Q: The target is rubredoxin from Dyella: MTPACADGVLCTCCGRLYEASKGCPSIGIPAGTPWEDIPMNWRCPDCGAGRSSFESVEVIYQKAYCVLAEF
The starting minibinder is: SIIKIMEKLIKELKKNGIGNELVDDIKEFVKDTGENIKKNKSKYKKKYKKLLKKLKKLFEKVRKDPEKYPTVLKYLAVLIVLLLKLVKKN

A: Structures and binding outcomes alike are computed predictions, not measurements.

Q: In the first round, which way does the binder mutation A77S move binding?

A: Neither way, by prediction, so the starting design stays. Serine lies against target I60 and Y61 just as alanine does, suggesting that either small side chain fits.

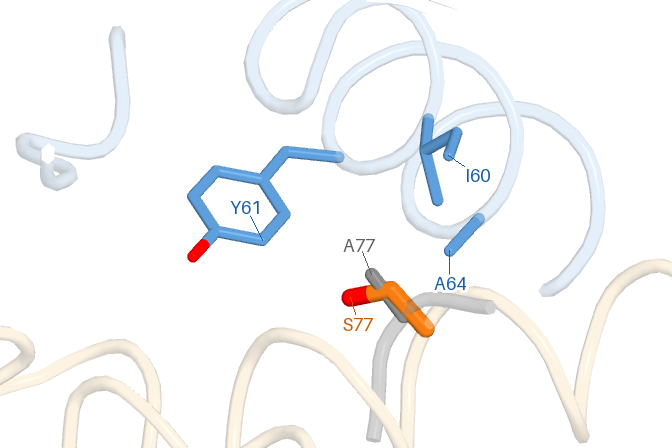
A77S beside target I60, Y61 and A64, with the old side chain gray, the new one orange and target residues blue. Only one of the repeated predictions is pictured each time, with dashes for its possible hydrogen bonds; the description keeps to bonds found in a majority of the models.

Q: True or false: L52M would impair recognition of the target.

A: False; predicted recognition improves, and L52M is carried forward. Both side chains meet target F71 from binder helix 4, but now binder Y48 and K56 also reach that ring, and binder I80 reaches target V67. Flexible, unbranched methionine may let its neighbors settle closer.

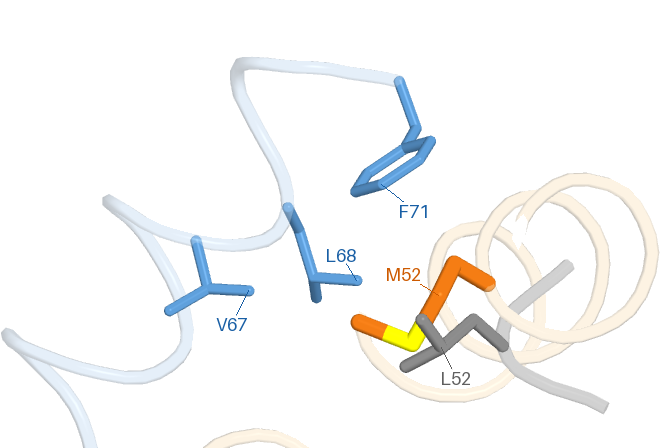
L52M with target V67, L68 and F71.

Q: How does K8W+P70F change affinity?

A: It lowers predicted affinity, so both are dropped. Tryptophan rests against target C14 and G15, which lysine only grazes, while position 70 hardly reaches target Y61 either way. Binder S1 loses its backbone hydrogen bond to target C13, and binder I5 leaves target C14. Added bulk may shift the binder's first helix, but neither mutation is tested alone.

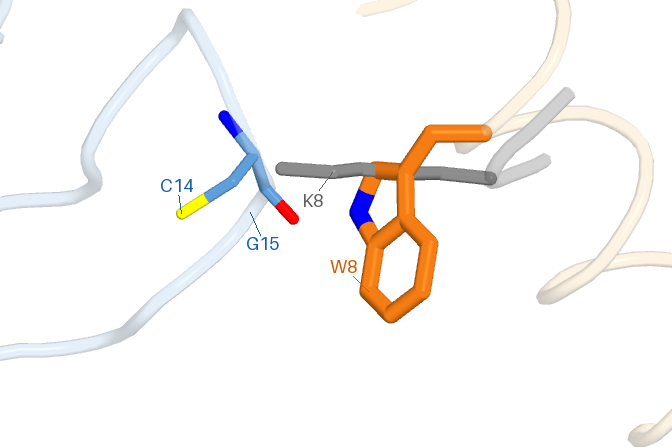
K8W near target C14 and G15, with the old binder laid onto the new pose.

Q: Does F59L+I80M+V81A tend to improve or spoil binding?

A: It is predicted to spoil it badly, and is discarded. The original residues together cover K63, A64, V67 and L68 on the target's helix. The variant cannot be placed reliably, so its contacts are unknown. Shrinking two side chains and reshaping a third plausibly breaks up this hydrophobic patch.

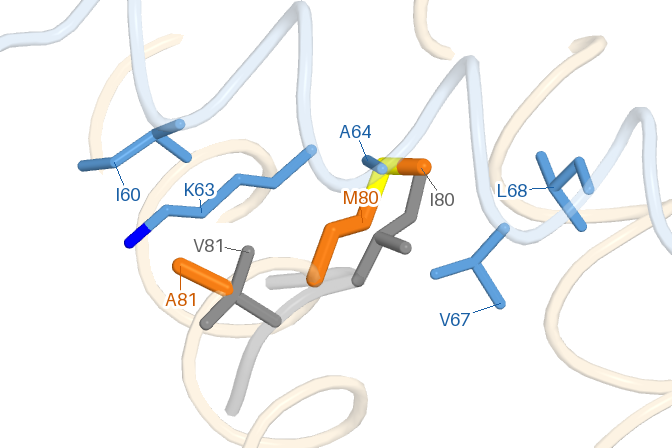
I80M+V81A with target I60, K63, A64, V67 and L68.

Q: Does the F59W variant hold the target more tightly?

A: Seemingly not; its modelled grip stays similar, and F59 remains. Tryptophan keeps the contacts with target A64 and L68 and adds Y61. There appears to be room for a larger ring, but no reward for it.

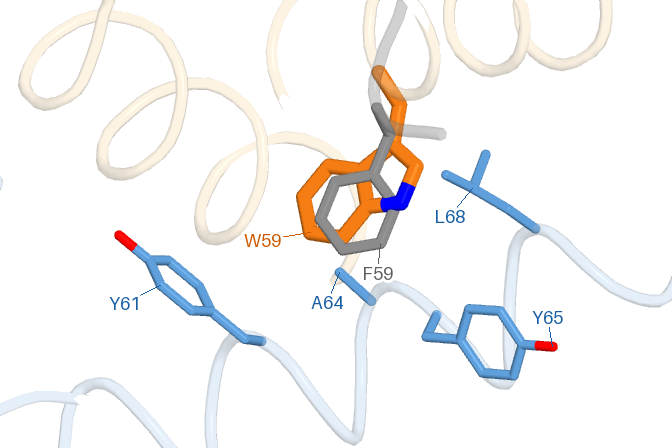
F59W with target Y61, A64, Y65 and L68.

Q: Does Y48F+L84M leave the target bound more firmly than the best design so far does?

A: No, about as firmly in the prediction, so neither is kept. Phenylalanine meets target F71 as tyrosine does, suggesting the hydroxyl is dispensable. Methionine at 84 retains target V67 and extends to F71, with no net benefit for the pair.

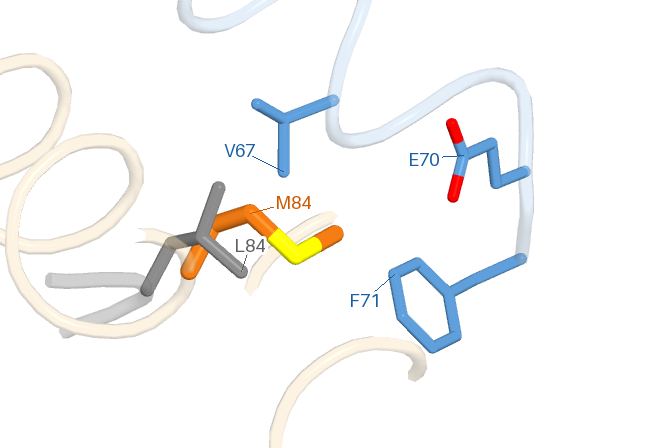
L84M with target V67, E70 and F71.

Q: For Y48K, what is the direction of any change in binding?

A: Downward: predicted binding deteriorates, and Y48 stays. Tyrosine leans on target F71, whereas lysine finds no lasting partner on the target. Since phenylalanine is tolerated in the previous round, an aromatic ring seems to be what counts here.

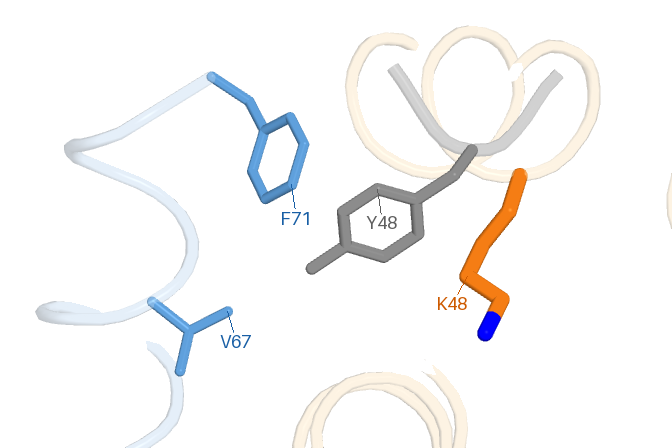
Y48K with target V67 and F71.

Q: Is it true that K74M would impair recognition?

A: No, recognition is predicted to improve, and K74M joins the best design so far. Lysine, on binder helix 5, touches target L10 and Y61; methionine sits among target L10, L17 and V57. Binder Y75 also gains a hydrogen bond to the backbone of target G15. This greasy patch probably prefers a long side chain with no charge to bury.

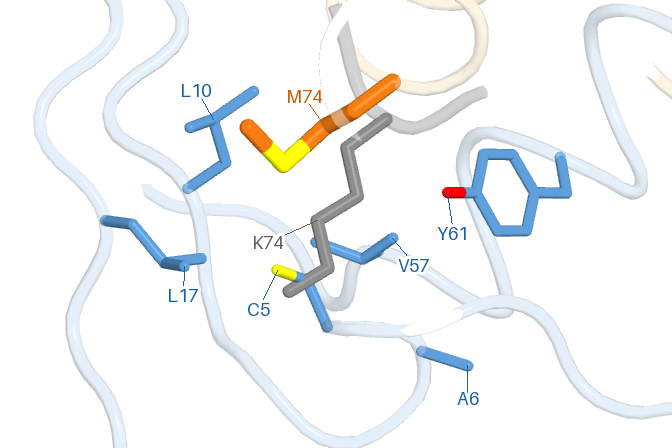
K74M with target C5, L10, L17, V57 and Y61.

Q: What does K8A+M52I+K56Q do to affinity?

A: Computed affinity falls sharply, and the set is dropped. Alanine loses the hydrogen bond that binder K8 now makes to the backbone of target C14. Glutamine stays against target L68 but loses the bond to its backbone and the contact with target F71. Isoleucine still meets that ring, though binder Y48 leaves it and binder I80 leaves target V67. Losses in separate regions may add up, but no single mutation can be blamed.

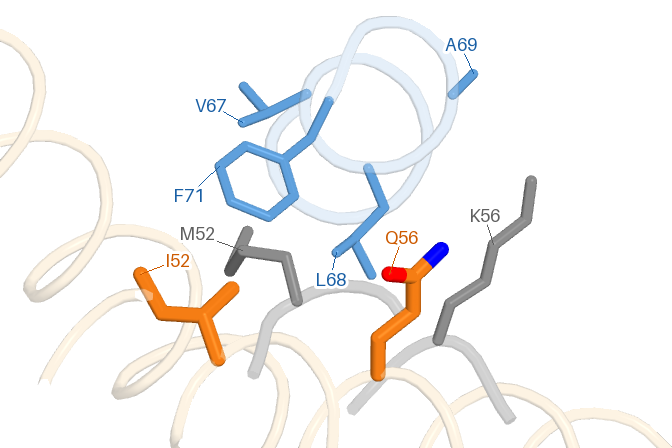
M52I+K56Q with target V67, L68, A69 and F71.

Q: Is S1I+K56M+M74L likely to help or harm binding?

A: The prediction is severe harm, so none is kept. Isoleucine touches target T12 and C13, but the backbone hydrogen bond to C13 disappears. Methionine at 56 still lies along target L68 and F71, without lysine's hydrogen bond. Leucine at 74 trades target L10 for Y61, and binder I5 and Y48 lose contacts too. This round and the previous one both remove K56, which suggests, without proving, that its hydrogen bond matters.

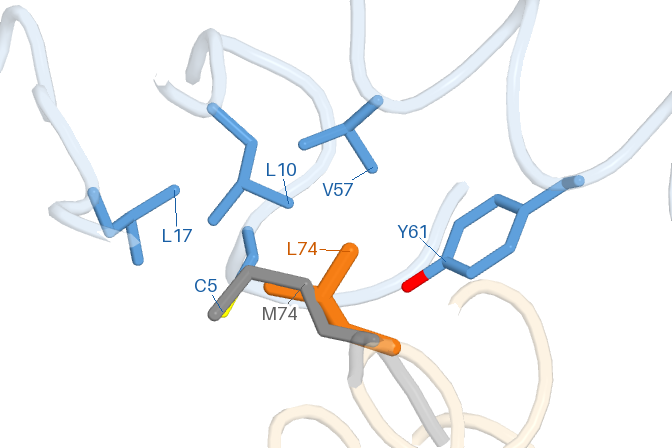
M74L with target C5, L10, L17, V57 and Y61.

Q: Does N20P+V78L give a tighter hold on the target?

A: Seemingly yes; the predicted grip tightens, and both are carried forward. Leucine keeps valine's contacts with target L10 and I60 and adds T12, which binder I5 gives up. Binder M74 also reaches target C5. Position 20 makes no consistent contact before or after. Better filling by leucine is a plausible reason, though proline could contribute through the binder's own fold.

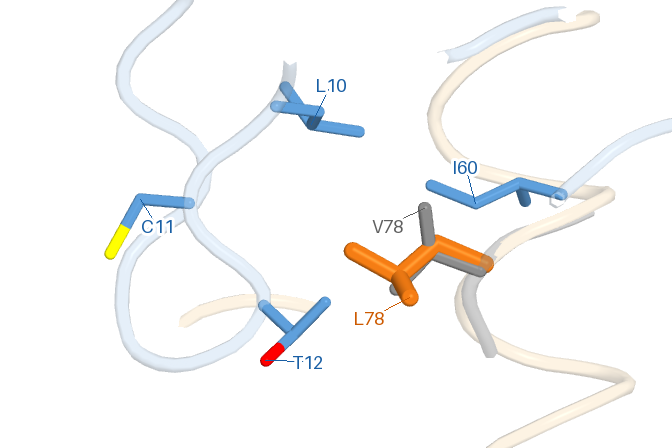
V78L with target L10, C11, T12 and I60.

Q: With I5V+L73M, is the target held more firmly than by the best design so far?

A: No, just as firmly by prediction, so both are left behind. Valine still meets target C14, and methionine still meets target Y61. These conservative swaps seem tolerated, even though binder P66 parts from target P3 and binder Y75 loses its hydrogen bond.

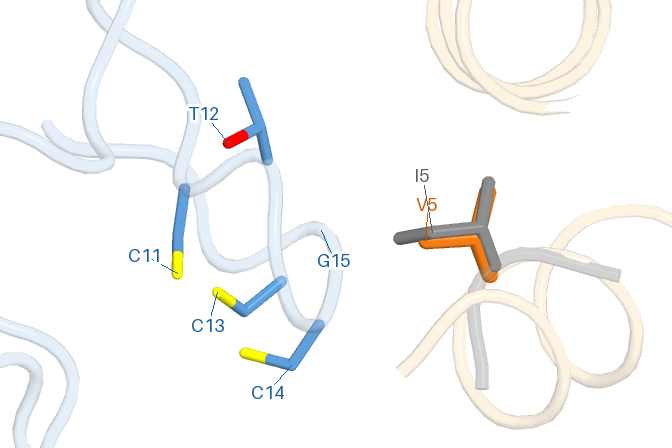
I5V with target C11, T12, C13, C14 and G15.

Q: Which way, if any, does binding move with L78I?

A: Predicted binding deteriorates, so L78 stays. Isoleucine reaches the same target residues, L10, T12 and I60, but binder M74 loses target V57 and binder Y75 loses its bond to target G15. Shape may be the issue: like the earlier valine, isoleucine branches close to the backbone and may fit less comfortably than leucine.

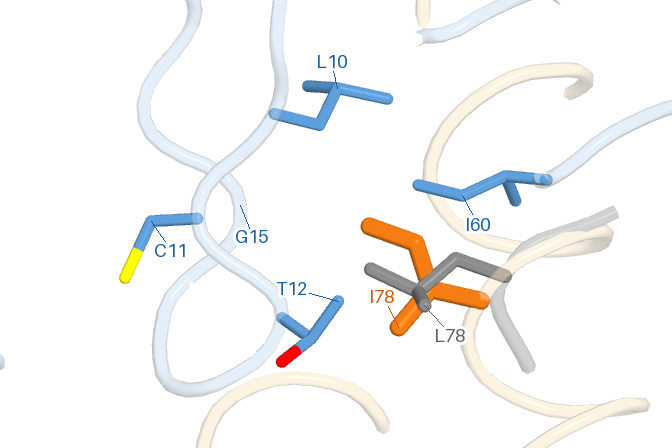
L78I with target L10, T12, G15 and I60.

Q: K53R+L73Y+A77S would impair recognition: true or false?

A: False; modelled recognition improves, and all three enter the best design so far. Arginine, like lysine, only skims target F71. Tyrosine replaces leucine against target Y61, and serine touches target I60 as well as Y61, alanine's only partner at this stage. Pairing two aromatic rings could help, and A77S alone makes little difference in the first round, but the credit cannot be divided here.

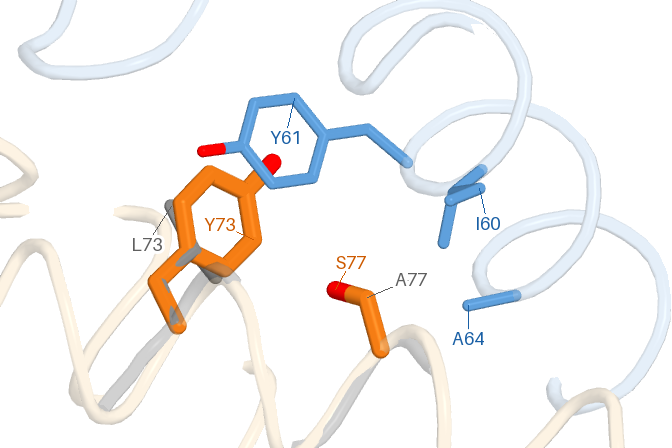
L73Y+A77S with target I60, Y61 and A64.

Q: How does F59W change affinity on this background?

A: It is expected to leave it about unchanged, and F59 stays again. Either ring covers target A64, Y65 and L68, while binder S77 slips away from target I60 in the variant. Phenylalanine apparently fills this surface well enough.

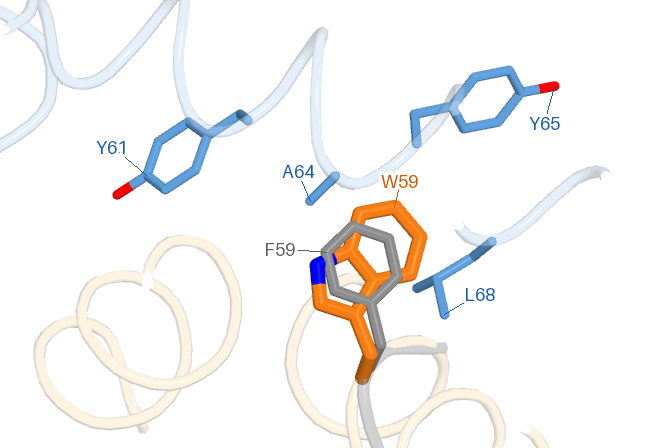
F59W beside target Y61, A64, Y65 and L68.

Q: Does K4M tend to improve binding or spoil it?

A: It is predicted to do neither, so K4 remains. Both side chains rest against target C14. The contact probably relies on lysine's hydrocarbon stem, which methionine can mimic, more than on its charge.

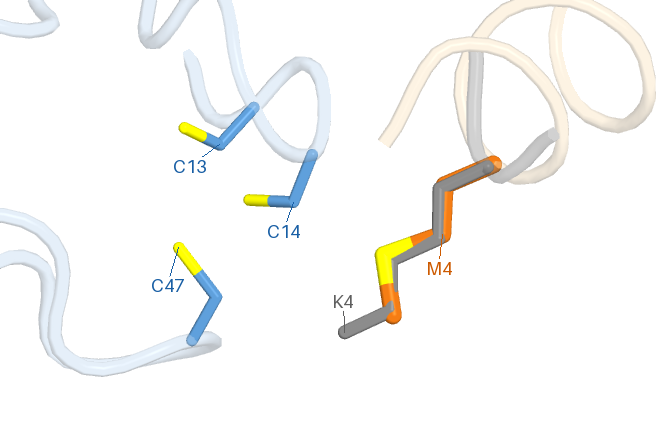
K4M with target C13, C14 and C47.

Q: Does the F59W+L78N variant grip the target more tightly?

A: Seemingly not; its computed grip loosens, and it is dropped. Tryptophan keeps phenylalanine's partners. Asparagine retains target L10 and T12 and hydrogen bonds to the T12 backbone, but loses I60. Binder S77 also loses target I60, and binder M74 loses target C5. Since F59W alone is neutral on this background, L78N is the likely cause: the new bond probably cannot repay placing a polar amide in a hydrophobic site.

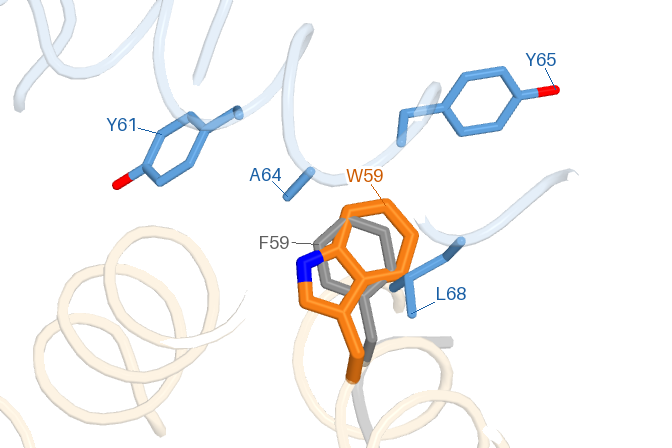
F59W near target Y61, A64, Y65 and L68.

Q: Which design is best overall?

A: The one carrying N20P+L52M+K53R+L73Y+K74M+A77S+V78L, which has a confidently modelled interface and is predicted to bind far better than the start: SIIKIMEKLIKELKKNGIGPELVDDIKEFVKDTGENIKKNKSKYKKKYKKLMRKLKKLFEKVRKDPEKYPTVYMYLSLLIVLLLKLVKKN

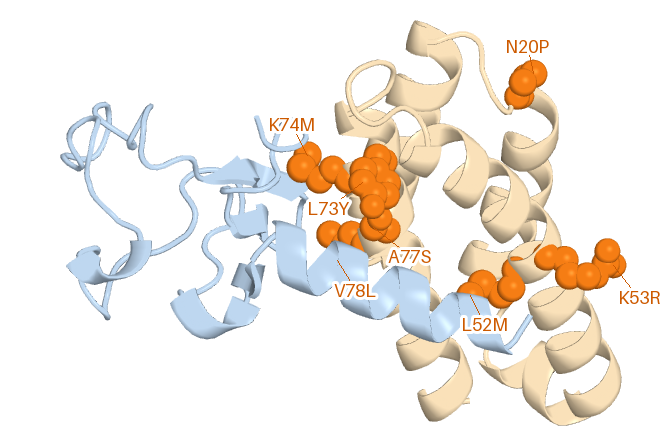
The whole final complex, with the target pale blue, the binder pale orange and side chains that differ from the start as orange spheres.

Q: What does this target want from a binder?

A: The predictions favor well-fitted hydrophobic side chains in two regions. Against target L10, L17, V57 and I60, they favor methionine at binder position 74 and leucine at 78. Around target F71, they favor methionine at binder position 52 and an aromatic ring at 48.

Between these regions, binder F59, I80 and V81 cover the target's helix, and binder Y73 and a small residue at 77 sit against target Y61. Binder S1, K8, K56 and Y75 add hydrogen bonds to the target's backbone. Evidence for most of these comes only from contacts or grouped mutations, so it is less certain.

The predictions argue against lysine at binder positions 48 or 74, isoleucine or asparagine at 78, reworking 59, 80 and 81 together, and combinations that strip several backbone hydrogen bonds. Extra bulk at 59 or a nonpolar residue at 4 brings no predicted gain.